Editing a minibinder against a Helicobacter protein

The target was a putative transcriptional regulator from Helicobacter, or possibly one domain of it.

Target sequence: MEAQKLARGTQEKYQKTLNIAYQLFLKYGYEKTSLQMIVKETGDSLATIYKLFGNKRKLFQKVIEQENGDFFQSLAEHFMQVQQSELCLQDFLISIGKKLLNEIFTPETIALNRLIFIEGYNDSELLQTFQISCVDKILFYFSKCLETYAKREKIHIQNLQEDAKFCLDLIVSPYLLHSLLDSNYIPPNNEETERIARKSAHIFLLYLQHNKETL

Starting binder: MRRLTRAEREYLERYLRFRRKFAEALLKSFRLKREAGGGEEKEEILQEMKRELMAVWEEYMREEREAARR

Backbone model:
Amino acid sequence: MEAQKLARGTQEKYQKTLNIAYQLFLKYGYEKTSLQMIVKETGDSLATIYKLFGNKRKLFQKVIEQENGDFFQSLAEHFMQVQQSELCLQDFLISIGKKLLNEIFTPETIALNRLIFIEGYNDSELLQTFQISCVDKILFYFSKCLETYAKREKIHIQNLQEDAKFCLDLIVSPYLLHSLLDSNYIPPNNEETERIARKSAHIFLLYLQHNKETL
Amino acid sequence: MRRLTRAEREYLERYLRFRRKFAEALLKSFRLKREAGGGEEKEEILQEMKRELMAVWEEYMREEREAARR
């Protein structure tokens, strides 16, 4: 009882610190956020923060792991829903594209991705955390969905991993990169999101047809 | 799936060309960043990367607008 109560209390403190750190990192950026600022908001000691996380860099990695994990979970739930609806491949791709675009263009996600972009130049471990906690998981799950749909519709997939990655890049990469590079970027509204998702699905289907024609 | 029309092939080829140029500009910027040592030089590299990537994006958008007029 006492050991379980302390473990639960420690987990609550851990989670509280992550949430506060996340908001401070978004507001002030990585460099201007200090552990003292975080302690001021949590009410804990600096020693407690060091014990739970080690240092500011490790704390930032844990924030990224949490936020990217939540992002992935939301997408995975949507993939499962859409796959059960028995949509054709094109409509599945449109639905996934709209979900991806809506998730990546929240103000908090844009701000976090800018922090990862800026800090990642000099921190390969940070980039690997982002890659593993989100990108690799999404790609794997989407690849499985794509394979299932392609078998059902008898569509040729030349290289599953590469083609799945290309599809996701079509949906996300030009717009995400623009949002990172332009501080005045205005994310797409619902109508624009629909158009982008439809264009991306169309281009991907043309790409698959092109690959088949070059066999 | 049906054979691609000429217009569909040209549309796909414009997109693939854009994608290649964007990737090349990005890789160039990563190489220059890795060679840089300080924060001020790092910021200059980020700004040059931003300009090059935006130029590639604007070229693609121009090509798409021209194709739509045809």

All structures and outcomes here were predicted by a model and, though plausible, were never measured.

With R3P, the binder's predicted affinity stayed about where it was. The starting design had no reliable placement on the target, and the mutant's Pro3, in the N-terminal loop, only grazed target Gln209 and Glu213. The starting design remained the parent sequence, the base for further edits.

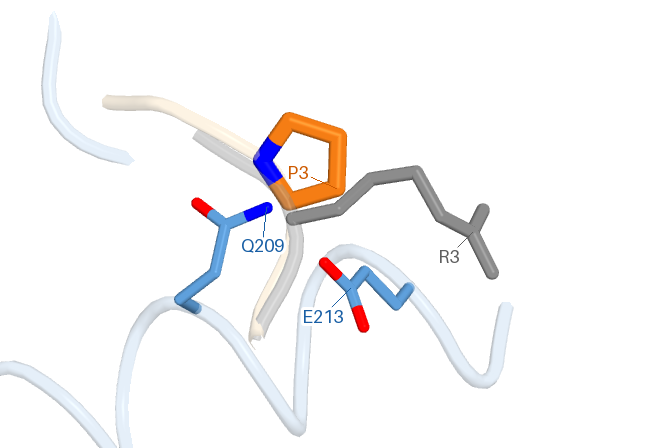
R3P near target Gln209 and Glu213, with the old side chain gray, the new one orange and target residues blue. In every panel, a dashed line is a polar contact in that particular model; the description keeps to bonds found in a majority of the models.

Swapping in L4Q, Y15F and Y60D gave a weaker predicted binder, which was set aside. The edits lay in the loop, first helix and second helix, respectively. Neither version could be placed reliably, so contacts could not explain the decline.

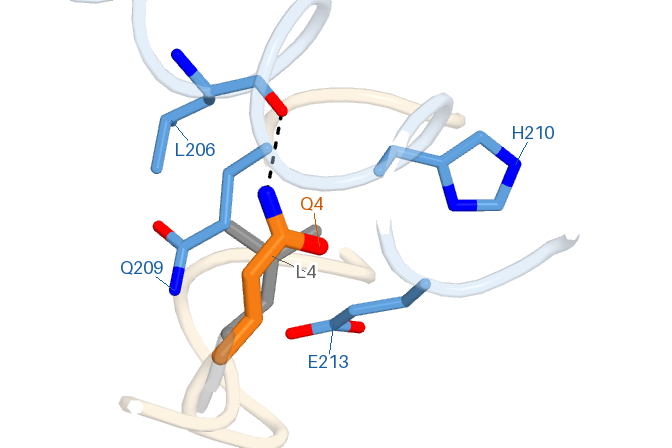
L4Q with target Leu206, Gln209, His210 and Glu213.

The binder bearing Y15F alone was predicted to far outperform the parent sequence, and replaced it. A well-defined complex emerged, with binder Phe15 against target Phe166, Asp169, Leu170 and Pro174. Removing the hydroxyl probably spared the cost of burying a polar group in a largely nonpolar patch. By implication, L4Q, Y60D or both had spoiled the previous mutant.

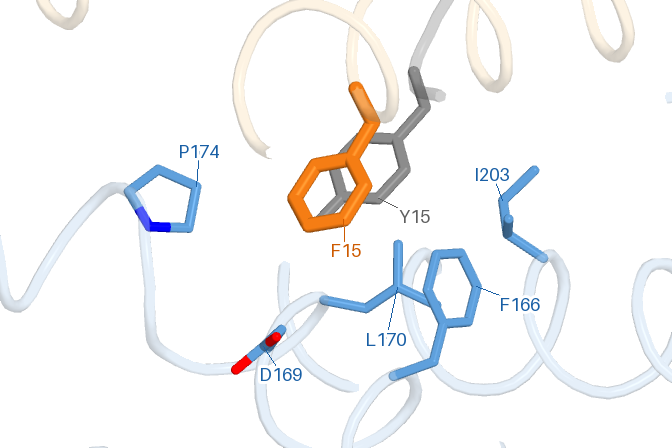
Y15F with target Phe166, Asp169, Leu170, Pro174 and Ile203.

Per the model, L12D lowered affinity sharply. Leu12, on the binder's first helix, had rested against target Phe166 and Ile203; with aspartate, the binder had no dependable position. A carboxylate is costly to strip of water, and these hydrophobic neighbours likely offered nothing in return.

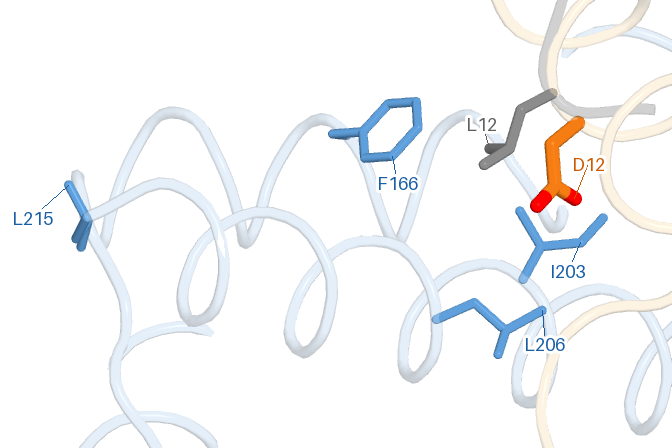
L12D with target Phe166, Ile203, Leu206 and Leu215.

The set F18S, L46H and M49R stood far below the parent sequence in the predictions. In the binder's first helix, Phe18 had covered target Ser173, Pro174 and Leu177; in its second, Leu46 had met target Tyr121, and Met49 both Phe117 and Tyr121. The new serine and histidine made no lasting contact, and the arginine merely brushed Tyr121. The binder shifted, losing hydrogen bonds to target His202 and His210 while its Leu4 reached target Gln209 and Glu213. Lost hydrophobic packing was a plausible cause, though no single edit could be blamed.

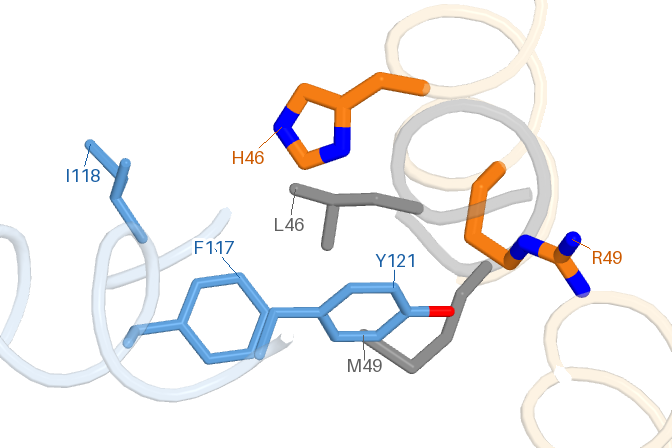
M49R and L46H with target Phe117, Ile118 and Tyr121.

With K33L, predicted affinity fell steeply. Lys33, on the binder's first helix, had lain against target Tyr121 and hydrogen-bonded to its backbone. A leucine side chain cannot make that bond, which may be why the model found no convincing complex.

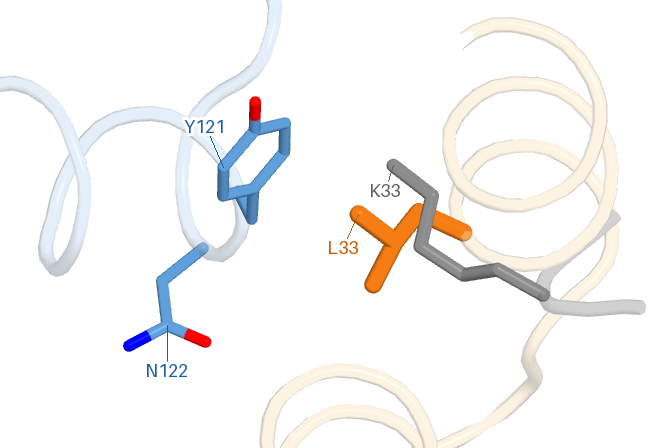
K33L with target Tyr121 and Asn122.

Swapping in R2Q left a binder expected to be weaker. The loop's backbone hydrogen bond moved from target His210 to Gln209, and binder Met1 lost its contact with His210. The new side chain apparently changed how the loop lay.

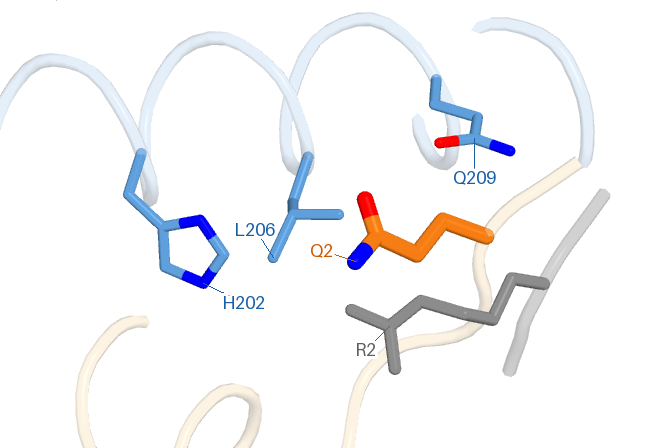
R2Q with target His202, Leu206 and Gln209.

The mutant bearing L46F outperformed the parent sequence in the model, and the edit was carried forward with Y15F. Where binder Leu46 had touched only target Tyr121, phenylalanine also reached Phe117 and Ile118. The larger ring probably covered this hydrophobic patch more fully.

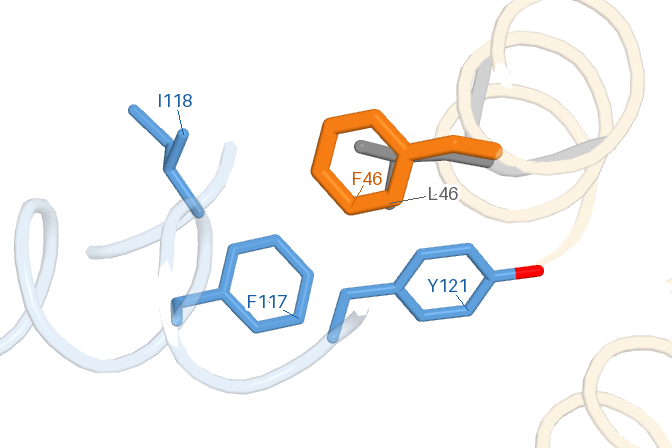
L46F with target Phe117, Ile118 and Tyr121.

According to the model, R9Y, F30L and F46S together greatly reduced affinity, leaving no reliable complex. In the binder's first helix, Arg9 had lacked a consistent partner, while Phe30 had leaned on target Tyr121, as had binder Phe46. Removing both rings from that patch was the likeliest explanation, although the edits were not separated.

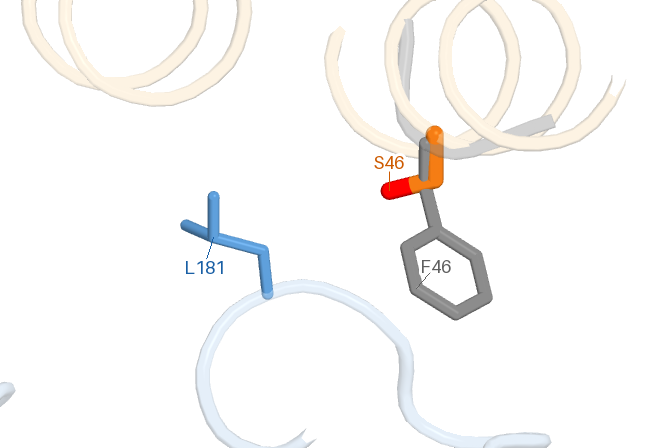
F46S with target Leu181, the old binder laid onto the new pose.

The combination E8D, F22S and W57N was predicted to surpass the parent sequence, and all three edits were kept. On the binder's first helix, Asp8 preserved glutamate's hydrogen bond to target His202 and its contacts with Ile203 and Leu206, and now also packed against His202. Binder Ser22, further along, scarcely reached target Leu177, on which phenylalanine had rested. On the binder's second helix, Asn57 retained tryptophan's hydrogen bond to the backbone of target Pro174 and its contact with His178, but gave up packing against Pro174.

Elsewhere, binder Arg2 gained a backbone hydrogen bond to target Gln209, and binder Leu53 and Met54 met target Leu181 and Asp182, respectively. Smaller side chains may have let the helices settle closer, but the credit belonged to the set.

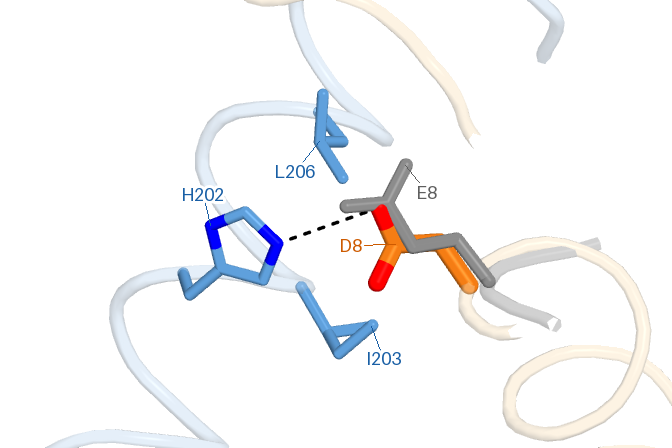
E8D with target His202, Ile203 and Leu206.

With K33Y, computed affinity fell. The tyrosine touched target Tyr121 and Asn122 but lacked lysine's hydrogen bond to the Tyr121 backbone. Taken with K33L, this suggested that packing could not replace that bond.

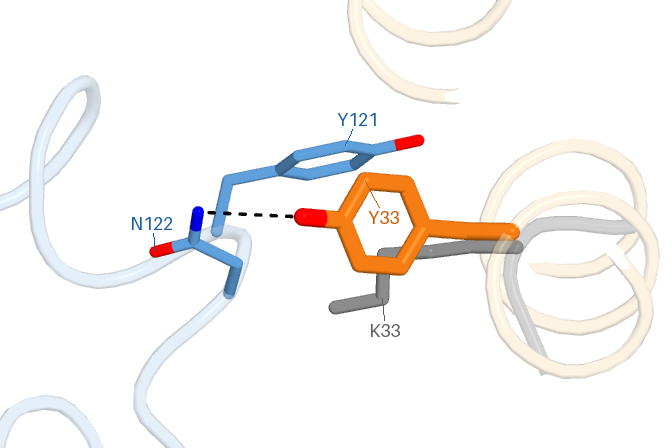
K33Y with target Tyr121 and Asn122.

Introducing R2F, F46L and N57H produced a weaker predicted binder. Binder Phe2 lay against target Leu206 and Gln209 and kept the backbone bond to Gln209, but lost arginine's hydrogen bond to Gln90, contact with Leu205 and backbone bond to His210. Binder Leu46 no longer reached target Phe117. Binder His57 hydrogen-bonded to target His178 instead of Pro174, and binder Met61 lost touch with that proline. Undoing the earlier L46F gain probably contributed, though each edit removed something.

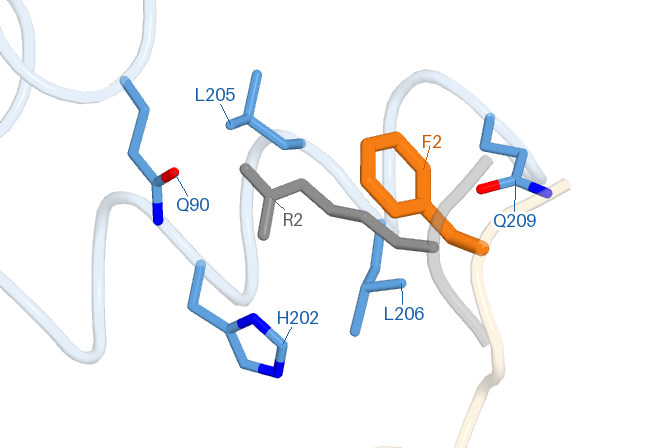
R2F with target Gln90, His202, Leu205, Leu206 and Gln209.

The binder bearing L4M was predicted to perform like the parent sequence, so leucine stayed. Methionine preserved this loop position's contacts with target Leu206 and His210 and extended to Leu215. Either hydrophobic side chain seemed sufficient.

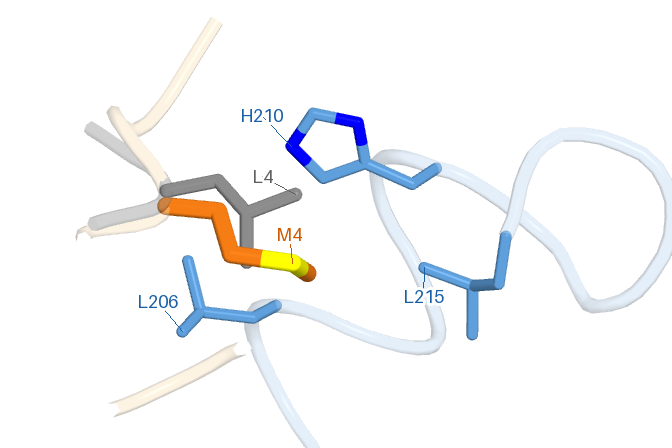
L4M with target Leu206, His210 and Leu215.

Per the model, Y11E probably left affinity about unchanged, and it was not adopted. Like tyrosine, Glu11 on the binder's first helix lay against target Lys199 and Ile203, and it added a salt bridge to Lys199. Binder Leu12 and Met61 gained contacts with target Ile203 and His178, respectively, and binder Glu64 hydrogen-bonded to target Tyr175. The contacts did not explain why these additions brought no benefit.

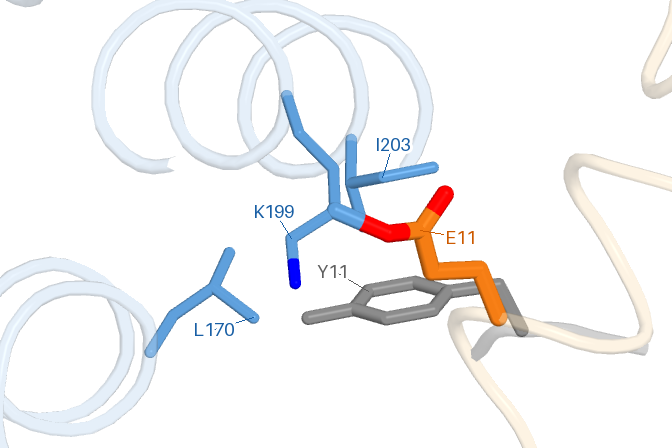
Y11E with target Leu170, Lys199 and Ile203.

The set F18K, F30L and E64D ranked far below the parent sequence in the model and could not be docked with confidence. Binder Phe18 and Phe30 had supplied rings against target Pro174 and Tyr121, respectively, while Glu64 on the binder's second helix had formed a salt bridge with target Lys199. A charge at the mostly nonpolar site of position 18 was one suspect, but shortening the other side chains could also have mattered.

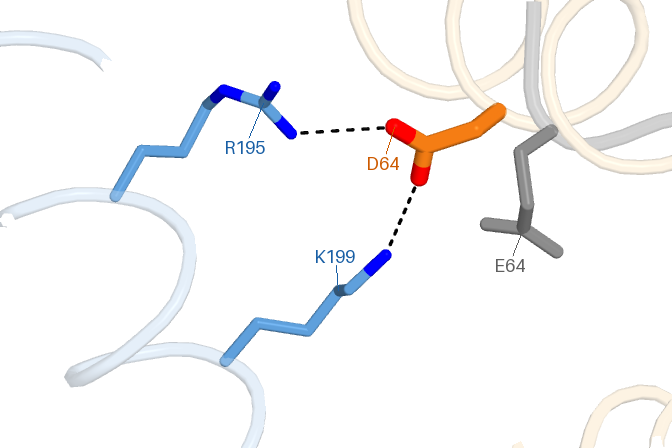
E64D with target Arg195 and Lys199.

With D8T, M54E and Y60R, expected affinity dropped sharply and the binder's placement became uncertain. Its Asp8 had bonded to target His202, its Met54 had touched target Leu181 and Asp182, and its Tyr60 had rested on target Pro174. Glutamate may have repelled Asp182, or the other edits may have cost the bond and the ring packing.

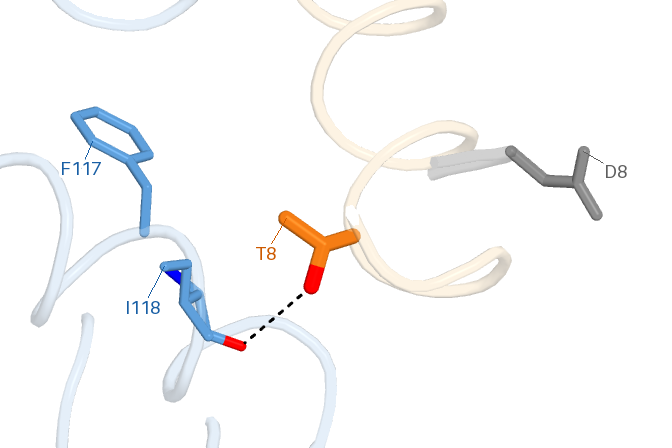
D8T with target Phe117 and Ile118, the old binder laid onto the new pose.

Swapping in M1E, R2K and F18D gave a much weaker predicted binder, with no trustworthy placement. Binder Met1 had only skimmed target Gln209, so the damage more likely came from losing arginine's bond to target Gln90 or putting a carboxylate beside target Pro174 and Leu177. Every mutant that replaced binder Phe18 fared far worse, though always in company with other edits.

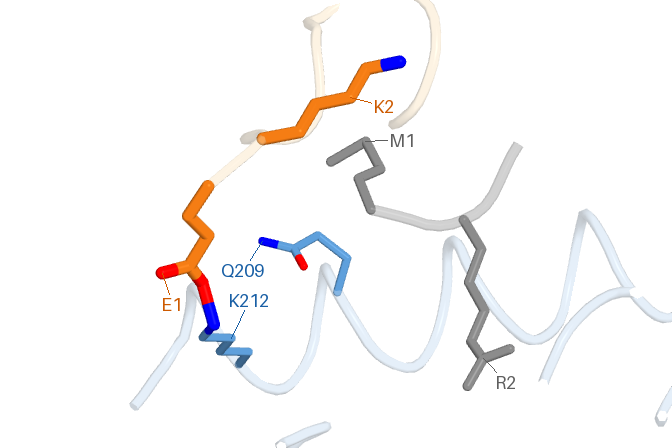
R2K and M1E with target Gln209 and Lys212, the old binder laid onto the new pose.

The best design carried E8D, Y15F, F22S, L46F and W57N. It was predicted to be far better than the start, with a confidently modelled interface.

Final binder: MRRLTRADREYLERFLRFRRKSAEALLKSFRLKREAGGGEEKEEIFQEMKRELMAVNEEYMREEREAARR

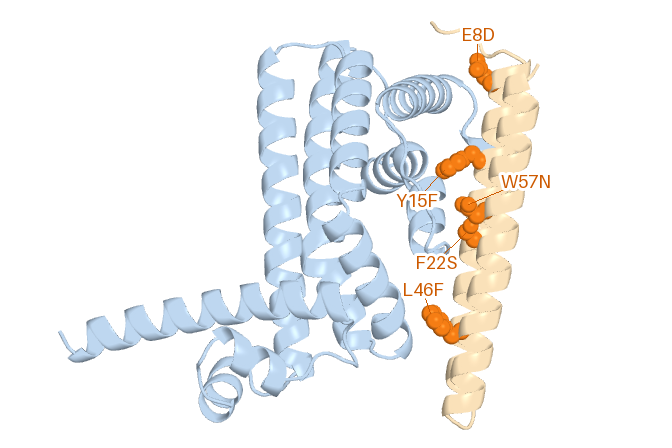
The final complex, with the target pale blue, the binder pale orange and side chains that differ from the start as orange spheres.

The predictions favored a hydrophobic centre: binder Phe15, without a hydroxyl, against target Phe166, Leu170 and Pro174, flanked by binder Leu12 and probably Phe18. At the target's Phe117 and Tyr121 patch, they preferred phenylalanine to leucine at binder position 46, alongside binder Phe30 and Met49, with Lys33 donating a hydrogen bond to the target backbone.

Around these patches, the favored binder used Arg2 to reach target Gln90, compact Asp8 and Asn57 to bond to target His202 and Pro174, and Arg19 and Glu64 to pair with target Asp169 and Lys199. Binder position 4 tolerated methionine, and position 11 glutamate. The predictions argued against aspartate at position 12, glutamine at 2, and leucine or tyrosine at 33 and, less directly, against polar or charged side chains at 18, 46 and 49.